# Side-chain changes in a minibinder against a Dialister protein-tyrosine-phosphatase

A tryptophan on a helix of the Dialister protein-tyrosine-phosphatase offered a broad aromatic surface to an 88-residue minibinder. The site also took in a second helical stretch and the loop that followed it.

Target sequence: MIKLLFLSHTGSGEPPMAEFIMKHLVKEAGLSEKIYVSSACLEKEGSPLCQEGKDVLAAHGIPATNKKALPLEWSTYDQFNYIFLMDNPQDPRLFNTMGGDVDNKISLLSAAAGYDGGIANPYKGASFEEAFQASDIACQKLLEKYKDWIE

Starting binder sequence: PSLPEQLAQRVAAWKAEAEKQPAEVAEELLGFIDRFAIHLLDKIERLRASGKSTPEEIAANFEQNVAQMEEQLRLLREEALAEWRARQ

Predicted starting complex, target first:
């Protein structure tokens, strides 16, 4: 089982759209028993994805629930194989919470698509559609990679 | 000295420097140092127990993680001090 954690966009307690995109891609590939997908946030309490994010996902045929991102805890680091950031790869509070990154689990989601600039943040002026497009490309690349590992 | 003994010496030095900061900042830095030490000791034991890494590879992994931690500690200190000063 490959366990993937998607961290909320900076400034949000909502699951990133990338969580729902990746869950959908994994399910469509028939890999739901091989790849586990969840989300976390740096906020004290998570919240559901807002209606605008749900609407963008629905326009692309992707269901979203009222699932909340889980507040990030020290124990979270050991529960996941990979942890994907939407933006801000050098937030010292992230590494403080998890006790560093001794296993090199933490990276930008956009790096899967060859881009080190992060996913445009819809809570800080970018559009949800723009964030969707970038997230979808990166998630498709991740799925291609994990399919190769499972084979 | 063994890698756990080397880590203990580094931890003591990091804690001594952290304790020079305002109390709220020091508390945060000390917490990070403790969490990192737990994770690095566990990593070293996993590598040793697996038998898949040479002692030289394990030592290199240790030093790489220590260097990374020292940079993360610096960034955390800078952020924590900025926040503390803003609250004064």
């Amino acid at each position: 089982m490959i366990k993937l954690l998607f961290l909320s966009h900076t400034g949000s307690g909502e699951p990133p759209m990338a969580e729902f995109i990746m869950k959908h891609l994994v399910k469509e590939a028939g890999l739901s028993e091989k790849i586990y997908v969840s989300s976390a946030c740096l906020e004290k309490e998570g919240s559901p994805l807002c209606q605008e994010g749900k609407d963008v996902l629905a326009a692309h045929g992707i269901p979203a629930t009222n699932k909340k991102a889980l507040p990030l805890e020290w124990s979270t680091y050991d529960q996941f194989n990979y942890i994907f950031l939407m933006d801000n790869p050098q937030d010292p509070r992230l590494f403080n919470t998890m006790g560093g990154d001794v296993d090199n689990k933490i990276s930008l989601l956009s790096a899967a698509a060859g881009y080190d600039g992060g996913i445009a943040n819809p809570y800080k002026g970018a559009s949800f559609e723009e964030a969707f497009q970038a997230s979808d490309i990166a998630c498709q690349k991740l799925l291609e990679k994990y399919k190769d590992w499972i084979e | 000295p063994s890698l756990p003994e080397q880590l203990a010496q580094r931890v003591a030095a990091w804690k001594a420097e952290a304790e020079k900061q305002p109390a709220e900042v020091a508390e945060e830095l000390l917490g990070f140092i403790d969490r990192f030490a737990i994770h690095l000791l566990d990593k070293i034991e996993r590598l040793r127990a697996s038998g898949k890494s040479t002692p030289e590879e394990i030592a290199a992994n240790f030093e790489q993680n220590v260097a990374q931690m020292e940079e993360q500690l610096r960034l955390l200190r800078e952020e924590a001090l900025a926040e503390w000063r803003a609250r004064q």

Binder helix 2 lay against that tryptophan, target W74, and reached the target loop containing G99, V102 and D103. Binder helix 3 mainly covered target P92, R93, F95 and N96. Nothing was tested at the bench, and all structures and effects on binding were computed. Each variant was made from the baseline, the best design up to that point, and compared with it.

## F36I and A80S

The first variant combined F36I in helix 2 with A80S in helix 3. F36 had rested on target V102, while A80 only grazed target R93. Predicted binding was much weaker, and both changes were dropped. The variant could not be placed reliably on the target, and the effects of the two changes could not be separated.

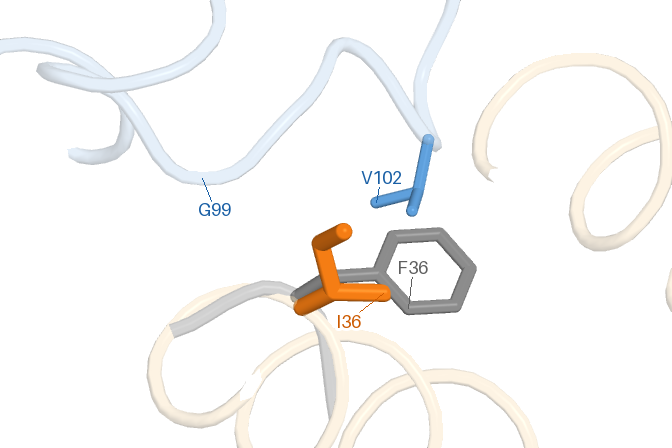
F36I, overlaid on the earlier pose near target G99 and V102, with the old side chain gray, the new one orange and target residues blue. In every panel, a dashed line is a polar contact in that particular model; only those that persist from model to model count as bonds in the text.

## Q64R

Q64R replaced a helix 3 glutamine that had no persistent contact with the target. The modelled interaction got stronger, and this variant became the baseline. The arginine also lacked a steady partner, but binder L75 now met target P92, and binder E79 came near the similarly charged target D91. A small adjustment of helix 3 may have been responsible.

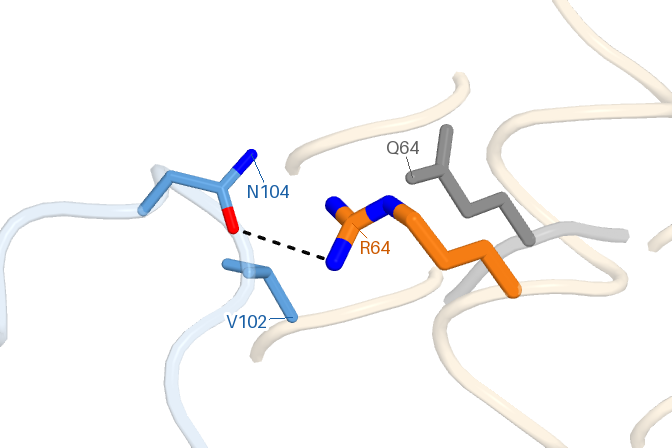
Q64R with target V102 and N104.

## F32V and R35T

Two helix 2 changes, F32V and R35T, came together. F32 had covered target F95, N96 and G99, while R35 lay against target W74 and hydrogen-bonded to the side chain and backbone of target N96. The pair was expected to hurt binding severely and was not kept. No dependable binding mode emerged. Short, β-branched residues probably could not span these contacts, though neither change was isolated.

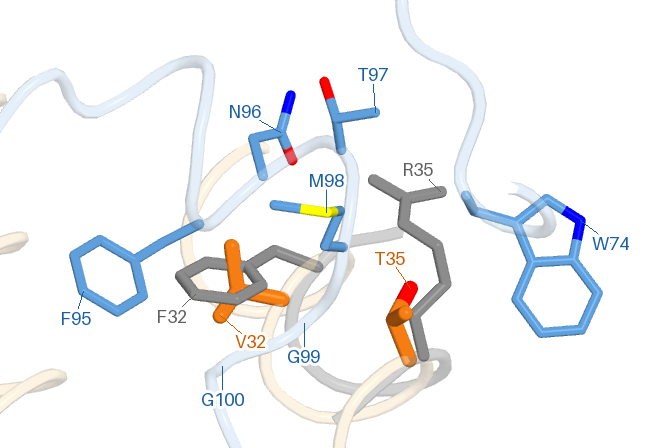
R35T and F32V with target W74, F95, N96 and G99.

## L75T

In helix 3, L75T altered the leucine touching target P92. Predicted binding weakened sharply, so leucine stayed. The binder's position became uncertain. Threonine is shorter, more polar and less suited to a helix, and it may have been a poor partner for the proline ring.

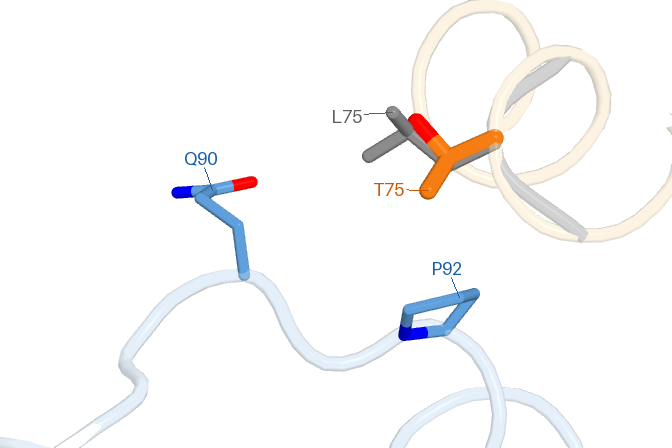
L75T, overlaid on the earlier pose near target Q90 and P92.

## F36I

F36I was next made alone, in a baseline where F36 only brushed target G99, G100 and V102. The modelled interaction became far weaker, and the change was discarded. No reliable complex was obtained. Such light contacts hardly explained the loss, although the ring may have supported the binder's own packing beside the target loop.

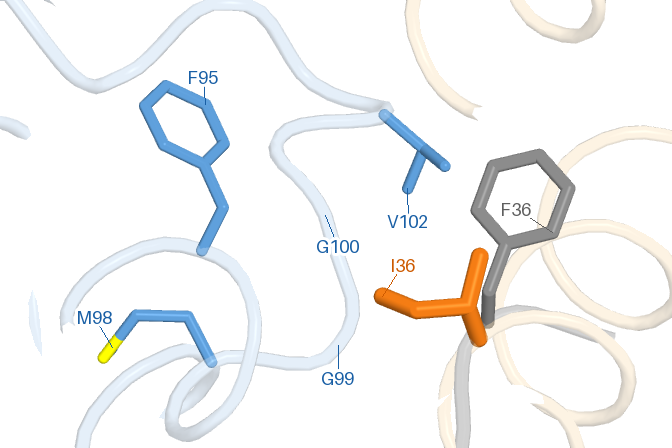
F36I, overlaid on the earlier pose near target F95, G99, G100 and V102.

## Q72D

Q72D put an aspartate in helix 3 where glutamine had leaned on target F95. This change was expected to hurt considerably and was rejected. D72 still touched F95, but binder L40 lost target V102, binder L75 lost target P92, and binder E79 no longer sat near target D91. A short, charged group beside the aromatic ring may have unsettled the wider interface.

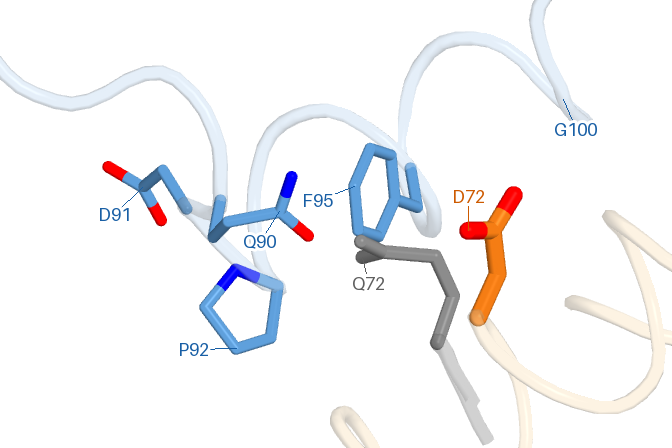
Q72D with target Q90, D91, P92 and F95.

## F32L

F32L exchanged the helix 2 ring lying over target F95, N96 and G99 for an aliphatic side chain. The result was much weaker predicted binding, and F32 was retained. The variant had no well-defined placement. Hydrophobicity alone seemed insufficient, perhaps because a flat ring fitted better over the backbone exposed at the target glycine.

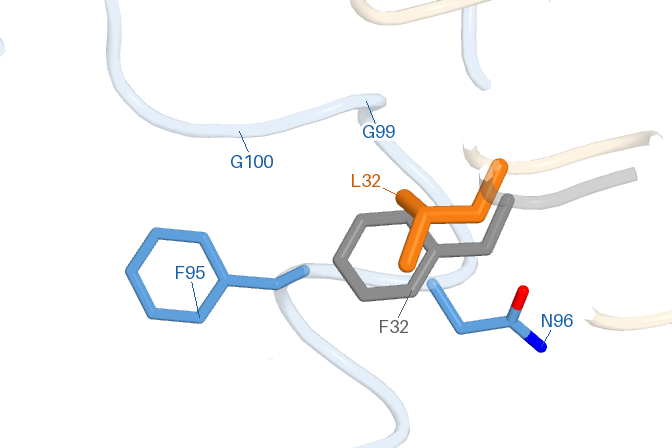
F32L with target F95, N96, G99 and G100.

## E71K

E71K reversed the charge of a helix 3 residue with no regular target partner. Predicted binding was stronger, and the lysine joined R64 in the baseline. K71 made only glancing contact with target Q90. Since the site carried several aspartates, a more favorable overall charge may have contributed.

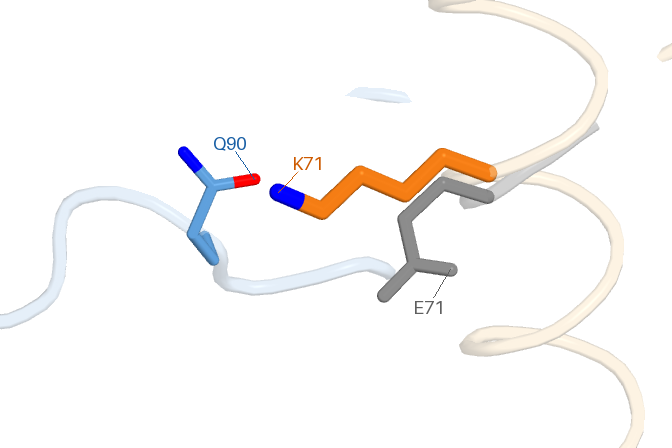
E71K with target Q90.

## Q72M

Q72M was applied when the helix 3 glutamine both touched target F95 and hydrogen-bonded to target Q90. The modelled interaction weakened greatly, leaving the baseline as it was. Methionine lay against Q90 and F95 but made no hydrogen bond. In this background, the added packing apparently did not repay the loss of that bond.

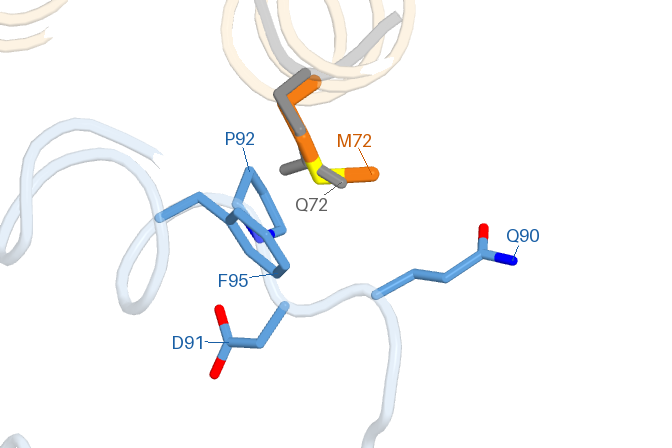
Q72M with target Q90, D91, P92 and F95.

## L40F and K43Y

L40F and K43Y introduced two aromatic residues into helix 2. Both original side chains had contacted target V102, and K43 also formed a salt bridge with target D103. Together the changes were expected to hurt badly, and neither was carried forward. The complex could not be modelled with confidence. Crowding around V102 and loss of the positive charge were both plausible causes.

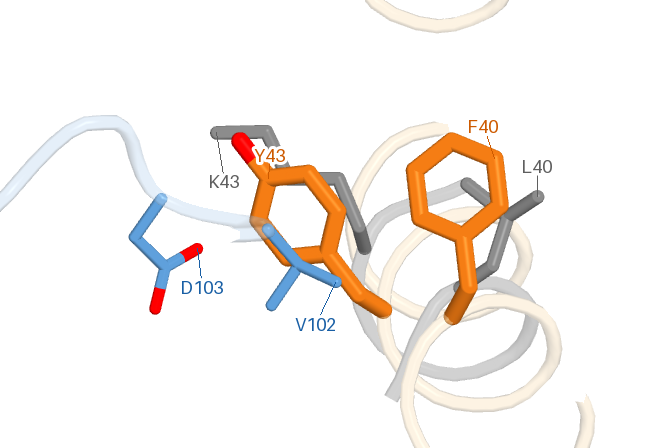
K43Y and L40F with target V102 and D103.

## L40M and K43R

L40M and K43R altered the same pair, again facing target V102 and, for the lysine, D103. Predicted binding was far weaker, so the baseline stood. This variant also found no trustworthy position, despite keeping a hydrophobic residue and a positive charge. Side-chain shape may have mattered beside the loop, but the loss could not be assigned to either change.

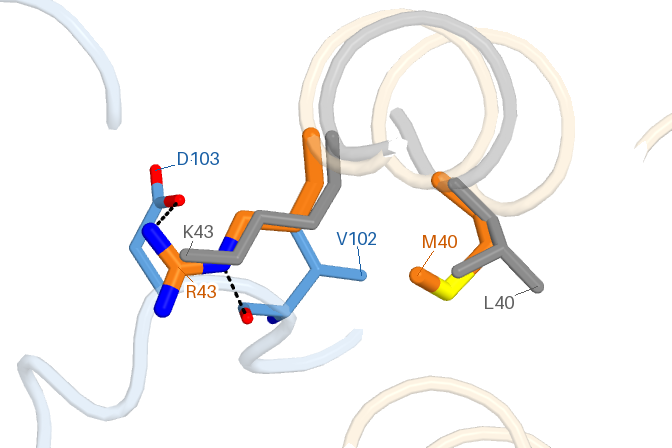
K43R and L40M with target V102 and D103.

## E28V

E28V replaced a helix 2 glutamate that was hydrogen-bonded to target N96. A much weaker modelled interaction followed, and valine was not adopted. V28 scarcely reached N96. The hydrogen bond from binder Q72 to target Q90 also disappeared, as did a salt bridge from binder E79 to target R93. A long polar side chain probably helped to seat this end of the interface.

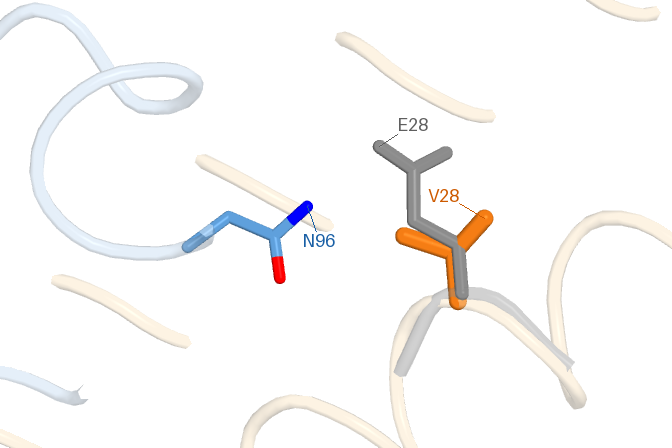
E28V with target N96.

## R46K

R46K substituted lysine for the helix 2 arginine that formed a salt bridge with target D103. The change was expected to hurt substantially and was set aside. K46 held no lasting target contact. Binder F36 gained packing against target V102, but hydrogen bonds from binder H39 to target W74 and from binder Q72 to target Q90 were lost. Arginine's reach and broad guanidinium group appeared to matter beyond its charge.

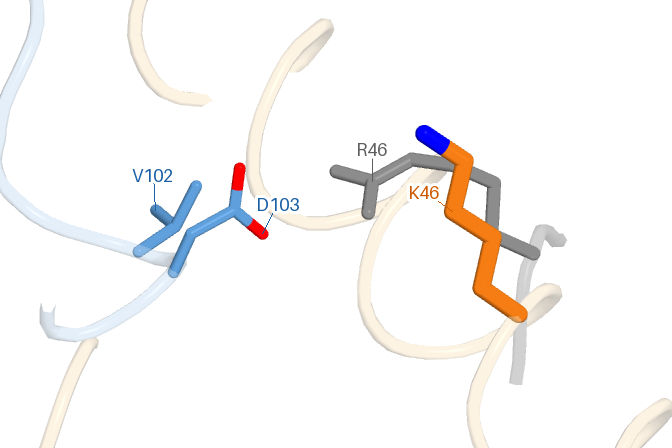
R46K with target V102 and D103.

## H39R

H39R changed a helix 2 histidine that sat against target W74, Y77 and V102, with hydrogen bonds to W74 and to the target backbone at M98 and G99. The modelled interaction grew stronger, and R39 entered the baseline. Arginine kept the three packing partners, added packing on G99 and hydrogen-bonded to the backbone of W74 and M98. It also formed a new salt bridge with target D78, a likely source of the gain.

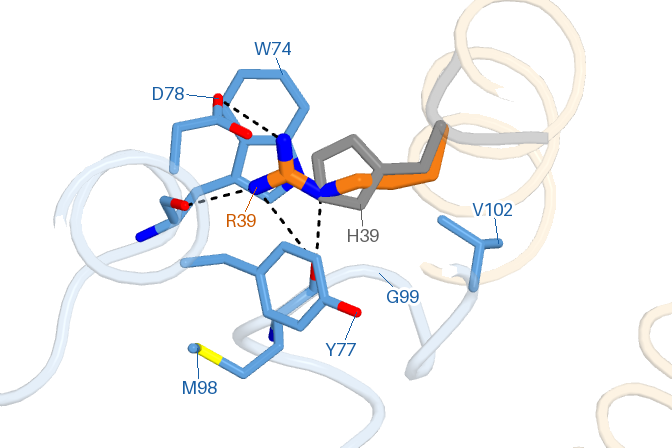
H39R with target W74, Y77, D78, M98, G99 and V102.

## Q72L

Q72L was made in a baseline where the helix 3 glutamine touched target F95 but no longer bonded to target Q90. Predicted binding was essentially unchanged, and the baseline was kept. Leucine maintained the F95 contact, binder F36 met target G99, and binder Q68 contacted target D101 and hydrogen-bonded to its backbone. With no hydrogen bond to lose, the position seemed to tolerate a nonpolar residue.

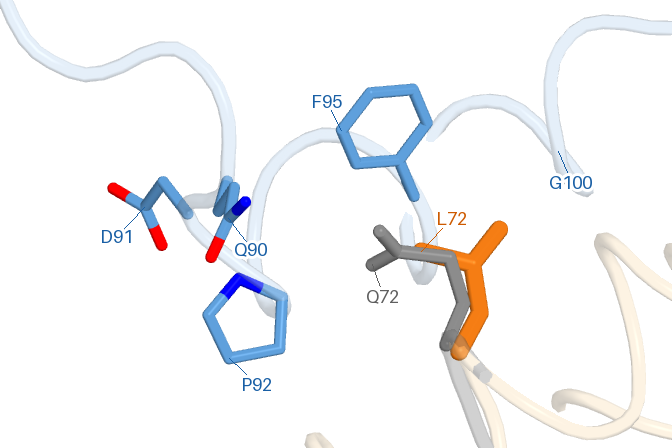
Q72L with target Q90, D91, P92 and F95.

## L40Q and Q72M

This variant paired L40Q in helix 2 with Q72M in helix 3, where the old residues had contacted target V102 and F95, respectively. The combination was expected to help, and both changes were carried forward. Q40 only skimmed V102, whereas M72 spread across target Q90, P92 and F95. Binder F36 also gained contact with target G99, and binder Q68 with target F95.

Methionine may have fared differently this time because it displaced no hydrogen bond to Q90. However, L40Q was never made alone and the baseline now included R39, so neither change could take sole credit.

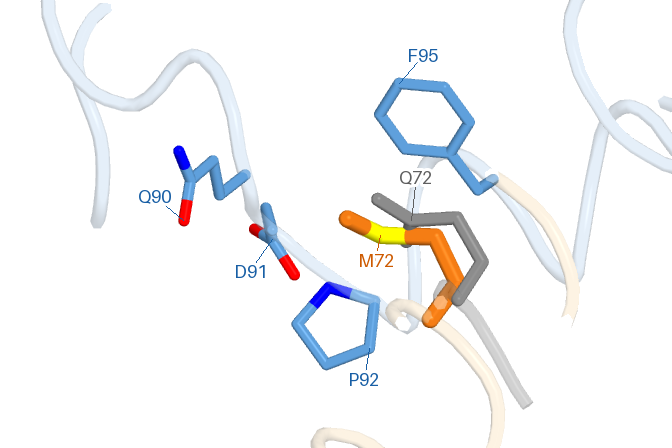
Q72M with target Q90, D91, P92 and F95.

## I38Y

I38Y placed a tyrosine in helix 2 where isoleucine had rested against target W74. The modelled interaction stayed about as strong, and isoleucine remained. Tyrosine also lay on W74, and binder F36 picked up target V102. Either side chain appeared to supply enough nonpolar surface for the tryptophan.

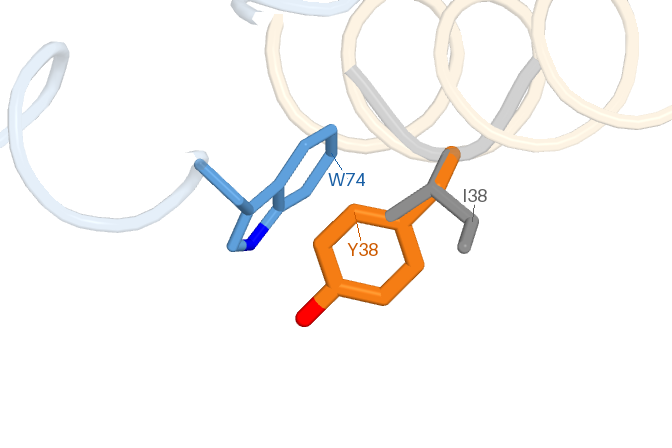
I38Y with target W74.

## F36N

F36N swapped the helix 2 phenylalanine, then lying on target G99, for a small amide. Predicted binding became much weaker, and the change was rejected. N36 hydrogen-bonded to the backbone of target G100. Binder E28 traded its salt bridge with target R93 for a hydrogen bond to target N96, binder Q68 shifted from target F95 to D101, and binder R39 lost target G99. As with isoleucine, the result suggested that the ring's bulk supported the surrounding interface.

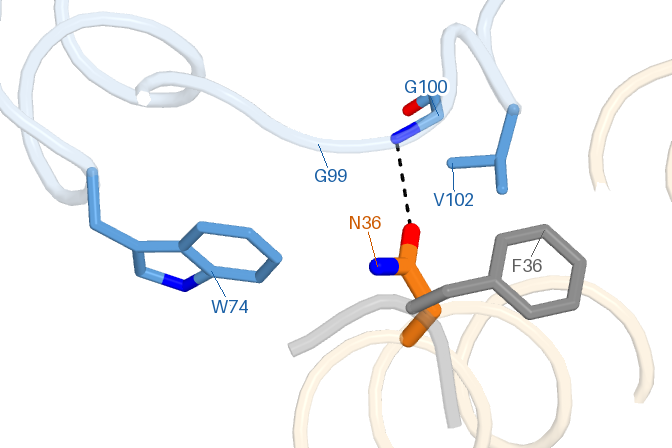
F36N with target W74, G99, G100 and V102.

## The design with H39R, L40Q, Q64R, E71K and Q72M

The best design carried these five changes. Its predicted binding was far stronger than that of the starting design, and its interface was modelled with confidence.

Final binder sequence: PSLPEQLAQRVAAWKAEAEKQPAEVAEELLGFIDRFAIRQLDKIERLRASGKSTPEEIAANFERNVAQMEKMLRLLREEALAEWRARQ

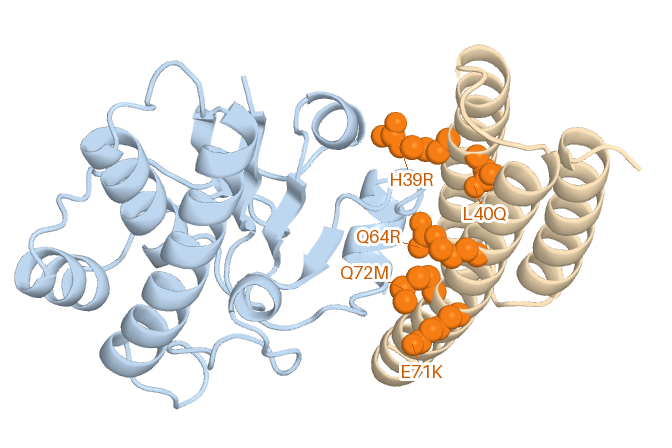
The whole final complex, with the target pale blue, the binder pale orange and side chains that differ from the start as orange spheres.

## What the predictions favored against this target

On binder helix 2, the predictions favored arginine at 39, which lay along target W74 and Y77 and reached D78. They also favored phenylalanine at 32, over target F95, N96 and G99, and at 36, beside G99. Binder E28 and R46 supplied salt bridges to target R93 and D103, respectively. Binder R35, against target W74 and N96, and K43, against target V102 and D103, appeared worth keeping, although each was changed only in a pair. Position 38 accepted isoleucine or tyrosine.

On binder helix 3, the predictions favored leucine at 75 against target P92, with arginine at 64 and lysine at 71. In the final model, R64 touched target N104 and K71 hydrogen-bonded to target Q90. Position 72 suited an uncharged side chain against target F95: glutamine while it bonded to Q90, or methionine alongside binder Q40 and R39.

The predictions argued against smaller replacements for either binder phenylalanine, valine at 28, lysine at 46, aspartate at 72, threonine at 75 and both paired changes at 40 and 43. Preserving charge or hydrophobicity was often not enough when the reach or shape of the side chain differed.